# Design review: an antibody Fv against a GntR repressor

The starting design was an antibody Fv that had no reliably predicted position on its target, the probable D-xylose utilization operon transcriptional repressor (gntR) of *Paenarthrobacter nicotinovorans*. All structures and binding changes here came from computational prediction, not measurement.

Target sequence: MDATSKRLTRTTVASQVRDFIVMEIAQGRLPLGAPVREMEIAAQLGTSQTPVREAFRELAALGLLESRIHVGTRVRQLAEKDLVEAVPIRSALEGIAGRLAANNYHKHAEEVRGSFEAMKEVAEGGDRRVFAAASTTFHRSVVRAAENASLLRAWNALGIEVMTILAMASSDIPLDDAAESHRPIVDALEAGDPELAEHALTHHVAAYLPATAHSNGGVDAAVQAS

Starting design: VH: EVQLVESGGGLVQPGGSLKLSCAASGFTFSGYAMNWVRQAPGKGLEWVARIRSKANSYATYYADSVKDRFTISRDDSKNTAYLQMNNLKTEDTAVYYCARNPYKYLSHFDYWGQGTLVTVSS VL: QTVVTQEPSLTVSPGGTVTLTCGSSTGAVTEGYYPNWVQQKPGQAPRGLIGNTYNKHSGTPARFSGSLLGGKAALTLSGVQPEDEAEYYCLLYYGGAWVFGGGTKLTVL

Structure prediction before any mutation:
């Protein structure tokens, strides 16, 4: 944890604007689909439009904002379809990660257990943006424990933190429950049981799907594939 | 059993104020978003306001028609949501329902109260 | 001015099939509008039937289904029963706000 190196401590105004907007989205004060205007953000933060425009471009590239010609910039509206498409892929990648990580856990136990405990601590504070980051860090620690660079690269490309922030902005999931739901993953890894770890991660990731359309068949097919 | 019971309705003059309550039981109230929805006599439903859980910083949302006049709030220790209505107008006359959203990001109104009537008339 | 549009009334025979639609003035309705369907019988409080386009409440009869159809949200009743005579409201999510449609009065003859 050398995140506070003095050689790397200056943040740009644009990065501060970005972090502010992410916090507003994560806390639901800036709702999904809501317009976001450069002049209004600049006025609110007491800055010029240049760093705000830079932050908007970065957030659009990350998938948190979207711009449309003649319509303007809005917070990206997360649809159930986006989750239905992404969750099976994430579930498959993290299932494989759990199976591989179970054999390597002793070398990664401090990182995995530490990130789980950090996530639980953050949940108590109630900050949903911080929780989304902590949850993503935990899942990444499991993927790292798989010791498969190609898997980690593929996993990193999914935009998990962005999806988690957007999902949290659309729901009222209690953070303590969300954090505790990760315990079966840690238990399976500590047991060194590859099959149990694969199942725990696959099941956990599938539970991110909305409690949806189980009688309709679409989302149910993805959830039931485990 | 999930129950939502609205109270505080009544007759009020234009420009007046009124505070509605929604008492909840049968579920862990603090984990759910709460909404107010109204229905003018002989008319359809109109969403009014939503308040999220403590885990979501009690974020609030309002219909444009009531923004700056109405304030939604909650007291989790009393399992109660509130709607403070100020500067009331005759077009605010309606039955006011409270309704619950599930705690996952299913955005639907699963349980509703029986409503409380607000009449704004001189 | 955002408007959610529903058929004002529809009629169906018992055992028949009917589809109610829900359109948006802002363009095609997608899952990102979180389409919801609510039933209200005369003199009663509303009750939720379907959320997030497809998702039935635990008490919603199997004959109800939600879908997207031709750029609109749709509620289909297959094998309509006399007790389905009610007013049906659609509501859509617009960046922090919910907007109800005007309601469809379903008559079962």
């Amino acid at each position: 944890m050398d995140a506070t190196s003095k050689r790397l401590t200056r943040t740009t105004v644009a990065s501060q604007v970005r972090d502010f907007i992410v916090m507003e989205i994560a806390q639901g004060r800036l709702p999904l689909g809501a317009p976001v205007r450069e002049m209004e953000i600049a006025a609110q933060l007491g800055t010029s439009q240049t760093p705000v425009r830079e932050a908007f471009r970065e957030l659009a590239a990350l998938g948190l904002l979207e711009s449309r010609i003649h319509v303007g910039t809005r917070v990206r509206q997360l649809a159930e379809k986006d989750l239905v498409e992404a969750v099976p892929i994430r579930s498959a990648l993290e299932g494989i990660a759990g199976r591989l990580a179970a054999n390597n856990y002793h070398k990664h136990a401090e990182e995995v257990r530490g990130s789980f405990e950090a996530m639980k601590e953050v949940a108590e504070g109630g900050d949903r943006r911080v929780f989304a980051a902590a949850s993503t860090t935990f899942h990444r620690s499991v993927v790292r424990a798989a010791e498969n660079a190609s898997l980690l690269r593929a996993w990193n490309a999914l935009g998990i933190e962005v999806m988690t922030i957007l999902a949290m902005a659309s729901s009222d999931i209690p953070l303590d429950d969300a954090a505790e739901s990760h315990r079966p993953i840690v238990d399976a890894l500590e047991a060194g049981d590859p099959e149990l770890a694969e199942h725990a991660l696959t099941h956990h990731v599938a539970a991110y799907l909305p409690a949806t359309a189980h009688s309709n068949g679409g989302v149910d097919a993805a959830v039931q594939a485990s | 059993e999930v129950q939502l019971v609205e109270s505080g309705g009544g007759l009020v003059q234009p420009g007046g104020s009124l505070k509605l309550s929604c008492a909840a039981s049968g579920f862990t109230f603090s984990g759910y978003a709460m909404n107010w929805v109204r229905q003018a006599p002989g008319k359809g439903l109109e969403w009014v306001a939503r308040i999220r859980s403590k885990a979501n910083s009690y974020a609030t949302y309002y219909a444009d028609s009531v923004k700056d006049r109405f304030t939604i709030s909650r007291d989790d220790s009393k399992n109660t949501a509130y709607l403070q209505m100020n500067n009331l107008k005759t077009e605010d006359t309606a039955v006011y329902y409270c309704a619950r959203n599930p705690y996952k990001y299913l955005s639907h109104f699963d349980y509703w109260g029986q409503g409380t009537l607000v009449t704004v008339s001189s | 001015q955002t408007v959610v549009t529903q058929e004002p009334s529809l009629t169906v025979s018992p055992g028949g099939t009917v589809t109610l639609t829900c359109g948006s003035s802002t363009g095609a309705v997608t899952e990102g509008y979180y389409p919801n369907w609510v039933q209200q019988k005369p003199g009663q409080a509303p009750r939720g039937l379907i959320g997030n386009t497809y998702n039935k409440h635990s008490g919603t009869p199997a004959r109800f289904s939600g879908s997207l159809l031709g750029g609109k949200a749709a509620l289909t009743l297959s094998g309509v029963q006399p007790e389905d005579e009610a007013e049906y409201y659609c509501l859509l999510y617009y960046g922090g706000a919910w907007v109800f449609g005007g309601g469809t009065k379903l008559t079962v003859l």

Numbering runs sequentially along each chain rather than following an antibody scheme. Binder residues are marked VH or VL, and all others belong to the target. Each trial edited the baseline, the best design up to that point.

## CDR-L2 and the surrounding loops

Trial 1 changed VL glutamate 31 to aspartate, VL glycine 32 to serine and VL asparagine 52 to aspartate. Predicted affinity stayed equally poor. The Fv still lacked a dependable placement, so no contacts could be assigned.

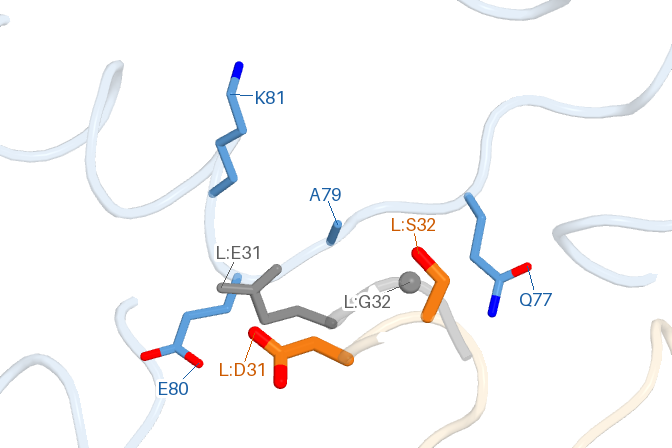
VL glycine 32 to serine and glutamate 31 to aspartate, with old side chains gray, new ones orange, and target Gln77, Ala79, Glu80 and Lys81 blue. Here and below, any dashes link polar atoms that lie close in one sampled model; only those that persist from model to model count as bonds in the text.

Trial 2 paired VH tyrosine 58 to tryptophan with VL asparagine 52 to aspartate. The calculation favored it no more than the start. Even with a larger aromatic ring in CDR-H2, no definite site emerged.

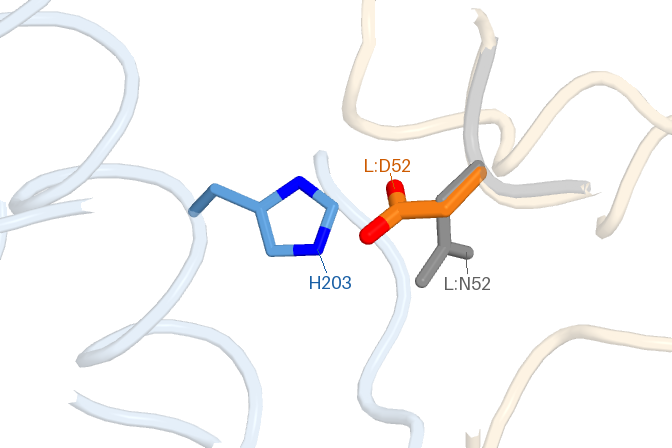
VL asparagine 52 to aspartate with target His203, the old binder overlaid on the new pose.

Trial 3 combined VH alanine 33 to histidine with VL asparagine 52 to aspartate. Predicted affinity was again unchanged, and the docking remained uncertain.

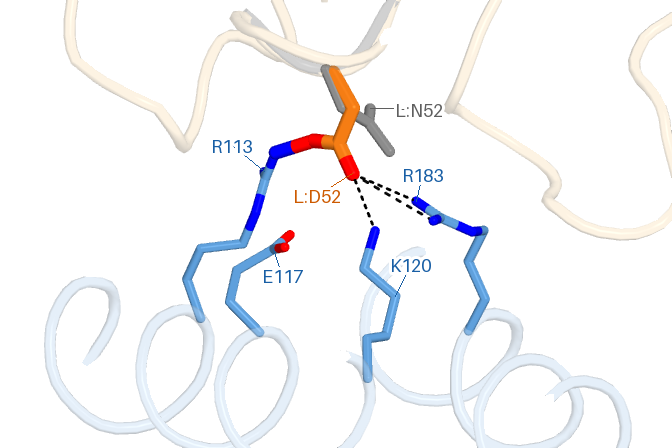
VL asparagine 52 to aspartate with target Arg113, Glu117, Lys120 and Arg183, the old binder overlaid on the new pose.

Trial 4 changed VH leucine 106 to methionine and VL asparagine 52 to aspartate. The calculation rated it as poorly as the start, which remained the baseline. None of these combinations with VL Asp52 had settled onto the target.

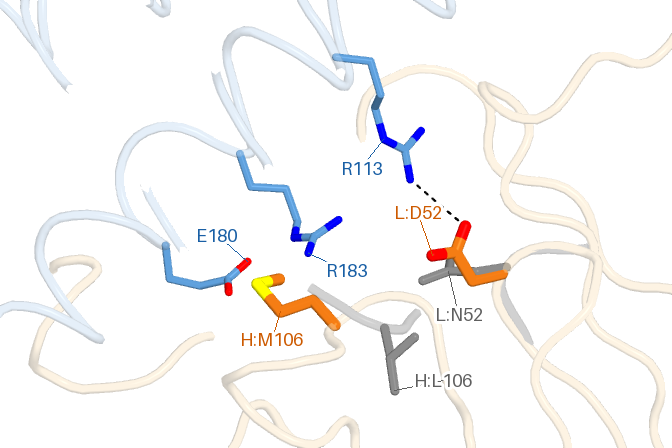
VH leucine 106 to methionine and VL asparagine 52 to aspartate with target Arg113, Glu180 and Arg183, the old binder overlaid on the new pose.

Trial 5 changed VH tyrosine 105 to aspartate, VH serine 107 to leucine, VL glycine 32 to serine and VL asparagine 52 to histidine. Predicted affinity increased greatly, and this became the baseline.

The Fv now sat against a helical face of the target. VL His52 rested on Ala133 and hydrogen-bonded to Thr137, while VL Ser32 lay against Glu111 and hydrogen-bonded to it. VH Leu107 covered Ala118, and VH Asp105 only grazed Val130. Small alanines plausibly left room for the larger leucine and histidine, and serine supplied a hydroxyl that glycine lacked. No single edit could be credited, however.

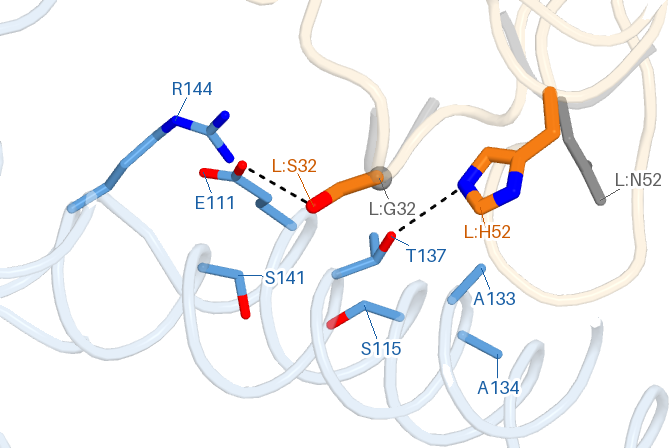
VL glycine 32 to serine and asparagine 52 to histidine with target residues including Glu111, Ala133 and Thr137, the old binder overlaid on the new pose.

## CDR-H2, CDR-H3 and the VL contacts

Trial 6 changed VH lysine 54 to threonine, VH histidine 108 to alanine and VL glutamate 31 to aspartate. Predicted affinity barely moved, and the edits were dropped. Neither VH position held a steady contact before or after. The shorter VL Asp31 kept the salt bridges to Arg140 and Arg144, exchanging packing against Arg140 for a hydrogen bond to Thr137.

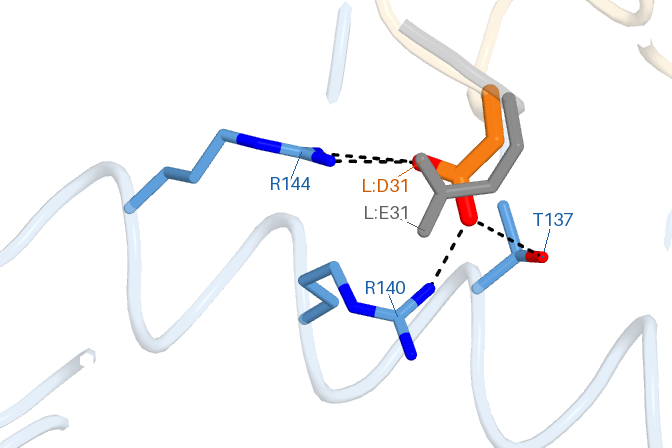
VL glutamate 31 to aspartate with target Thr137, Arg140 and Arg144.

Trial 7 changed VH tyrosine 103 to serine, VH leucine 106 to asparagine and VL asparagine 55 to isoleucine. The calculation favored the set, and all three entered the baseline.

VH Leu106 had lain against Glu121 and Glu124, whereas asparagine hydrogen-bonded to the Glu121 backbone. A small polar group may have suited those acidic neighbours better. VL Ile55 leaned on Arg29, where asparagine had only brushed Met23 and Arg29. VH Ser103 gave up the tyrosine's contact with Gly125. The separate contributions remained unresolved.

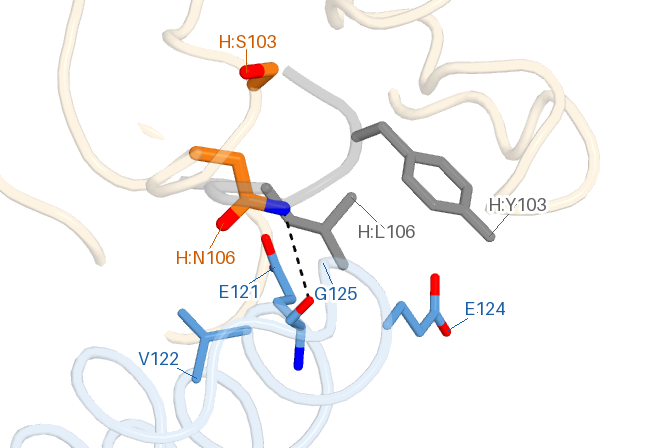
VH leucine 106 to asparagine and tyrosine 103 to serine with target Glu121, Val122, Glu124 and Gly125.

Trial 8 changed VH alanine 55 to lysine and VH serine 103 to tyrosine. The calculation was indifferent, so the baseline stood. Unlike alanine, lysine reached the target, forming a salt bridge with Asp176 and a hydrogen bond to the Glu124 backbone. The restored tyrosine skimmed Gly125. These added contacts did not explain the flat result.

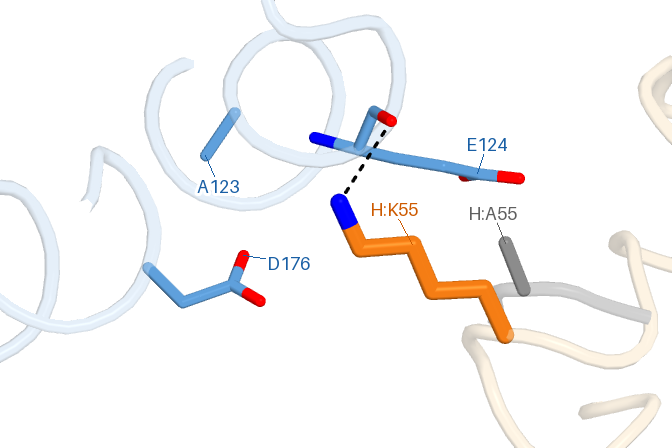
VH alanine 55 to lysine with target Ala123, Glu124 and Asp176, the old binder overlaid on the new pose.

Trial 9 combined VH alanine 59 to aspartate with VH serine 103 to tyrosine. Predicted affinity held about level, and neither edit was kept. VH position 59 had no lasting contact in either form, and tyrosine again just reached Gly125, suggesting that VH position 103 mattered little.

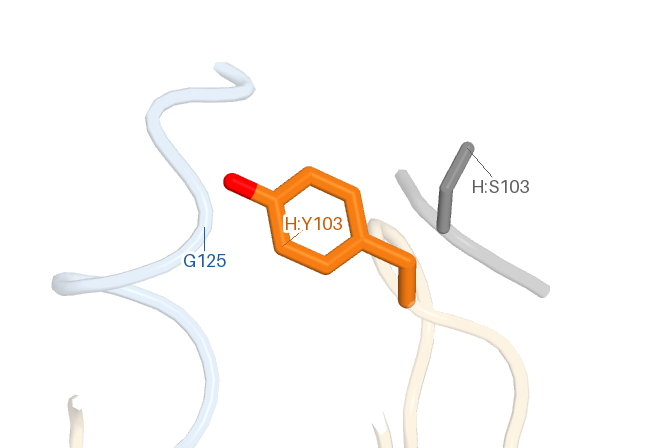
VH serine 103 to tyrosine with target Gly125.

Trial 10 changed VH serine 103 to tyrosine, VH asparagine 106 to phenylalanine and VL isoleucine 55 to asparagine. It was strongly disfavored by the calculation and discarded.

VH Phe106 pressed against Glu121 without asparagine's backbone hydrogen bond. VL Asn55 hydrogen-bonded to Arg29 instead of packing there, VH Tyr103 made no stable contact, and VL Tyr33 lost its hydrogen bond to Glu110. Because two edits were reversions, this design differed from trial 5 only by phenylalanine in place of VH Leu106. A bulky, rigid ring beside the glutamates was therefore the likeliest problem, though undoing trial 7 may have contributed.

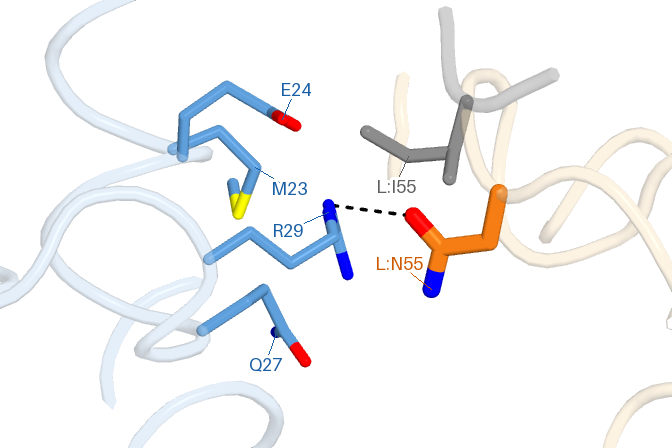
VL isoleucine 55 to asparagine with target Met23, Glu24, Gln27 and Arg29.

## CDR-H1, CDR-L1 and the CDR-L2 edge

Trial 11 changed VH glycine 31 to asparagine and VL isoleucine 55 to asparagine. Predicted affinity was essentially unchanged, and the baseline stayed. VH position 31 did not engage the target either way. VL Asn55 traded packing on Arg29 for glancing contacts with Met23, Glu24 and Arg29. Its tolerance here added to the suspicion of VH Phe106 in trial 10.

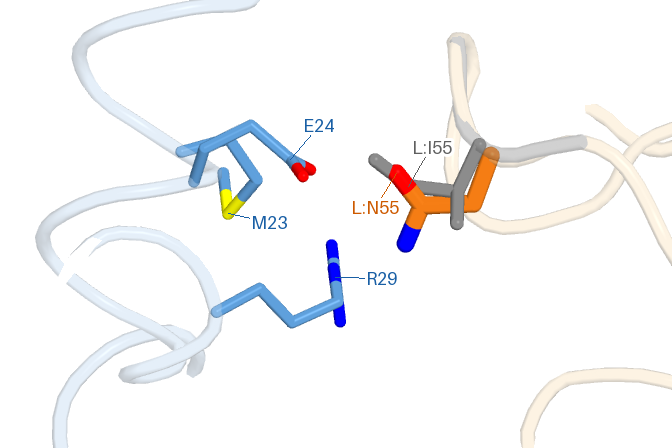
VL isoleucine 55 to asparagine with target Met23, Glu24 and Arg29.

Trial 12 paired VH glycine 31 to asparagine with VL glutamate 31 to aspartate. Predicted affinity increased slightly, and both edits joined the baseline. VH Asn31 still had no steady partner. VL Asp31 again kept the Arg140 and Arg144 salt bridges and added a hydrogen bond to Thr137. That bond may have helped, but the same edit had brought no gain alongside different changes in trial 6.

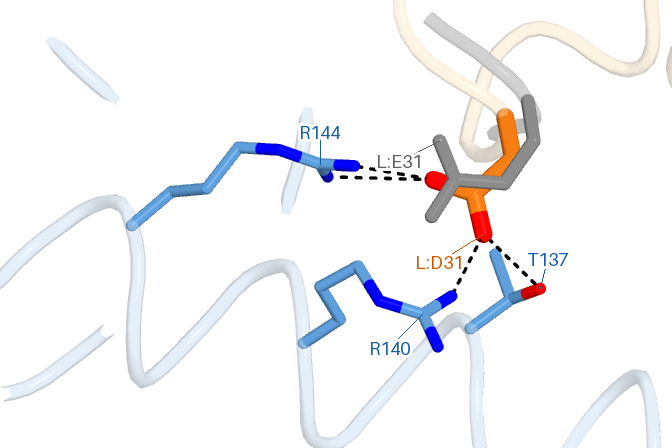
VL glutamate 31 to aspartate with target Thr137, Arg140 and Arg144.

Trial 13 changed only VL tyrosine 54 to phenylalanine. The calculation showed no clear preference, and the edit was not retained. Tyrosine had brushed Met23, while phenylalanine settled against Asp19 and Met23. The hydroxyl appeared dispensable, and closer packing brought no evident benefit.

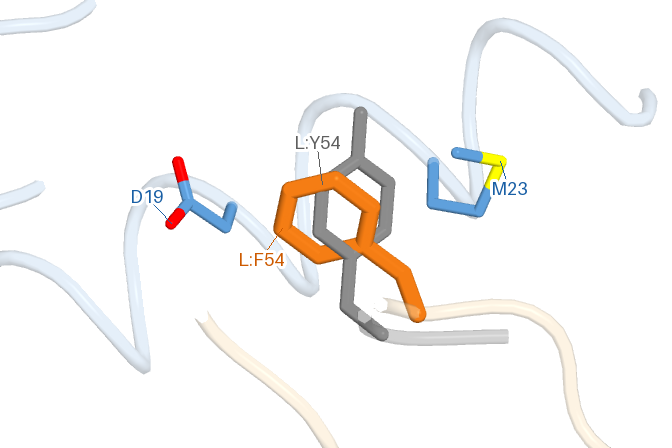
VL tyrosine 54 to phenylalanine with target Asp19 and Met23.

Trial 14 changed VH lysine 104 to histidine, VL aspartate 31 to glutamine and VL tyrosine 33 to lysine. Predicted affinity decreased sharply, and the baseline was kept.

The Fv could no longer be placed reliably. Previously, VH Lys104 had rested on Asp127, VL Asp31 had paired with Arg140 and Arg144, and VL Tyr33 had hydrogen-bonded to Glu110 while lying against Glu111. Losing the acid and the aromatic ring plausibly undermined CDR-L1, but the edits were not tested separately.

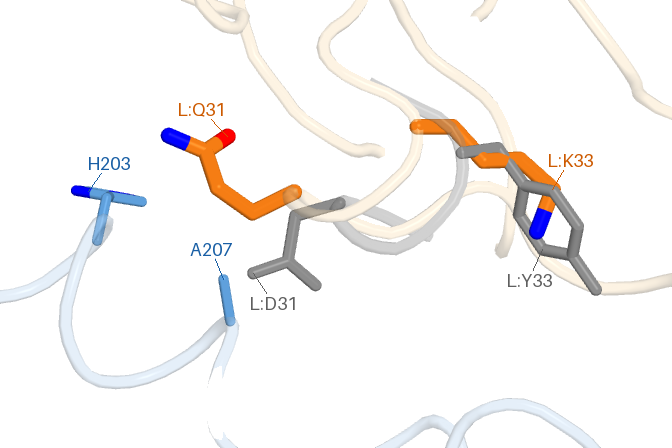
VL aspartate 31 to glutamine and tyrosine 33 to lysine with target His203 and Ala207, the old binder overlaid on the new pose.

## The whole interface

The best design came from trial 12 and carried the edits of trials 5, 7 and 12. It had a confidently modelled interface and far higher predicted affinity than the start.

Final design: VH: EVQLVESGGGLVQPGGSLKLSCAASGFTFSNYAMNWVRQAPGKGLEWVARIRSKANSYATYYADSVKDRFTISRDDSKNTAYLQMNNLKTEDTAVYYCARNPSKDNLHFDYWGQGTLVTVSS VL: QTVVTQEPSLTVSPGGTVTLTCGSSTGAVTDSYYPNWVQQKPGQAPRGLIGHTYIKHSGTPARFSGSLLGGKAALTLSGVQPEDEAEYYCLLYYGGAWVFGGGTKLTVL

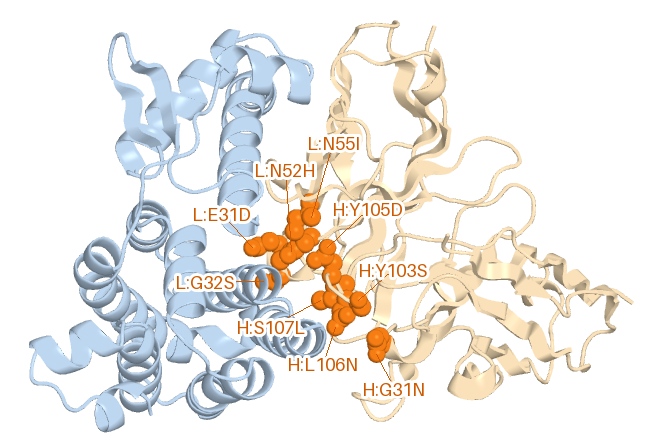
The final complex, with the target pale blue, the binder pale orange and side chains that differ from the start as orange spheres.

The predictions favored a polar CDR-L1: an acid at VL 31 facing Arg140 and Arg144, small hydroxyl side chains at VL 30 and 32 for Glu111, and VL Tyr33 for Glu110. They also favored the combination containing VL His52 against Ala133 and Thr137, and hydrophobic VH Leu107 over Ala118 and Val122. The unedited VH Arg50 and VH Arg52 supplied positive charge for Glu121 and Glu124, respectively.

Near those glutamates, the predictions pointed toward a small polar residue at VH 106 and away from phenylalanine. They also argued against replacing VH Lys104, VL Asp31 and VL Tyr33 together. Extra contacts at VH 55 or VL 54 offered little predicted gain.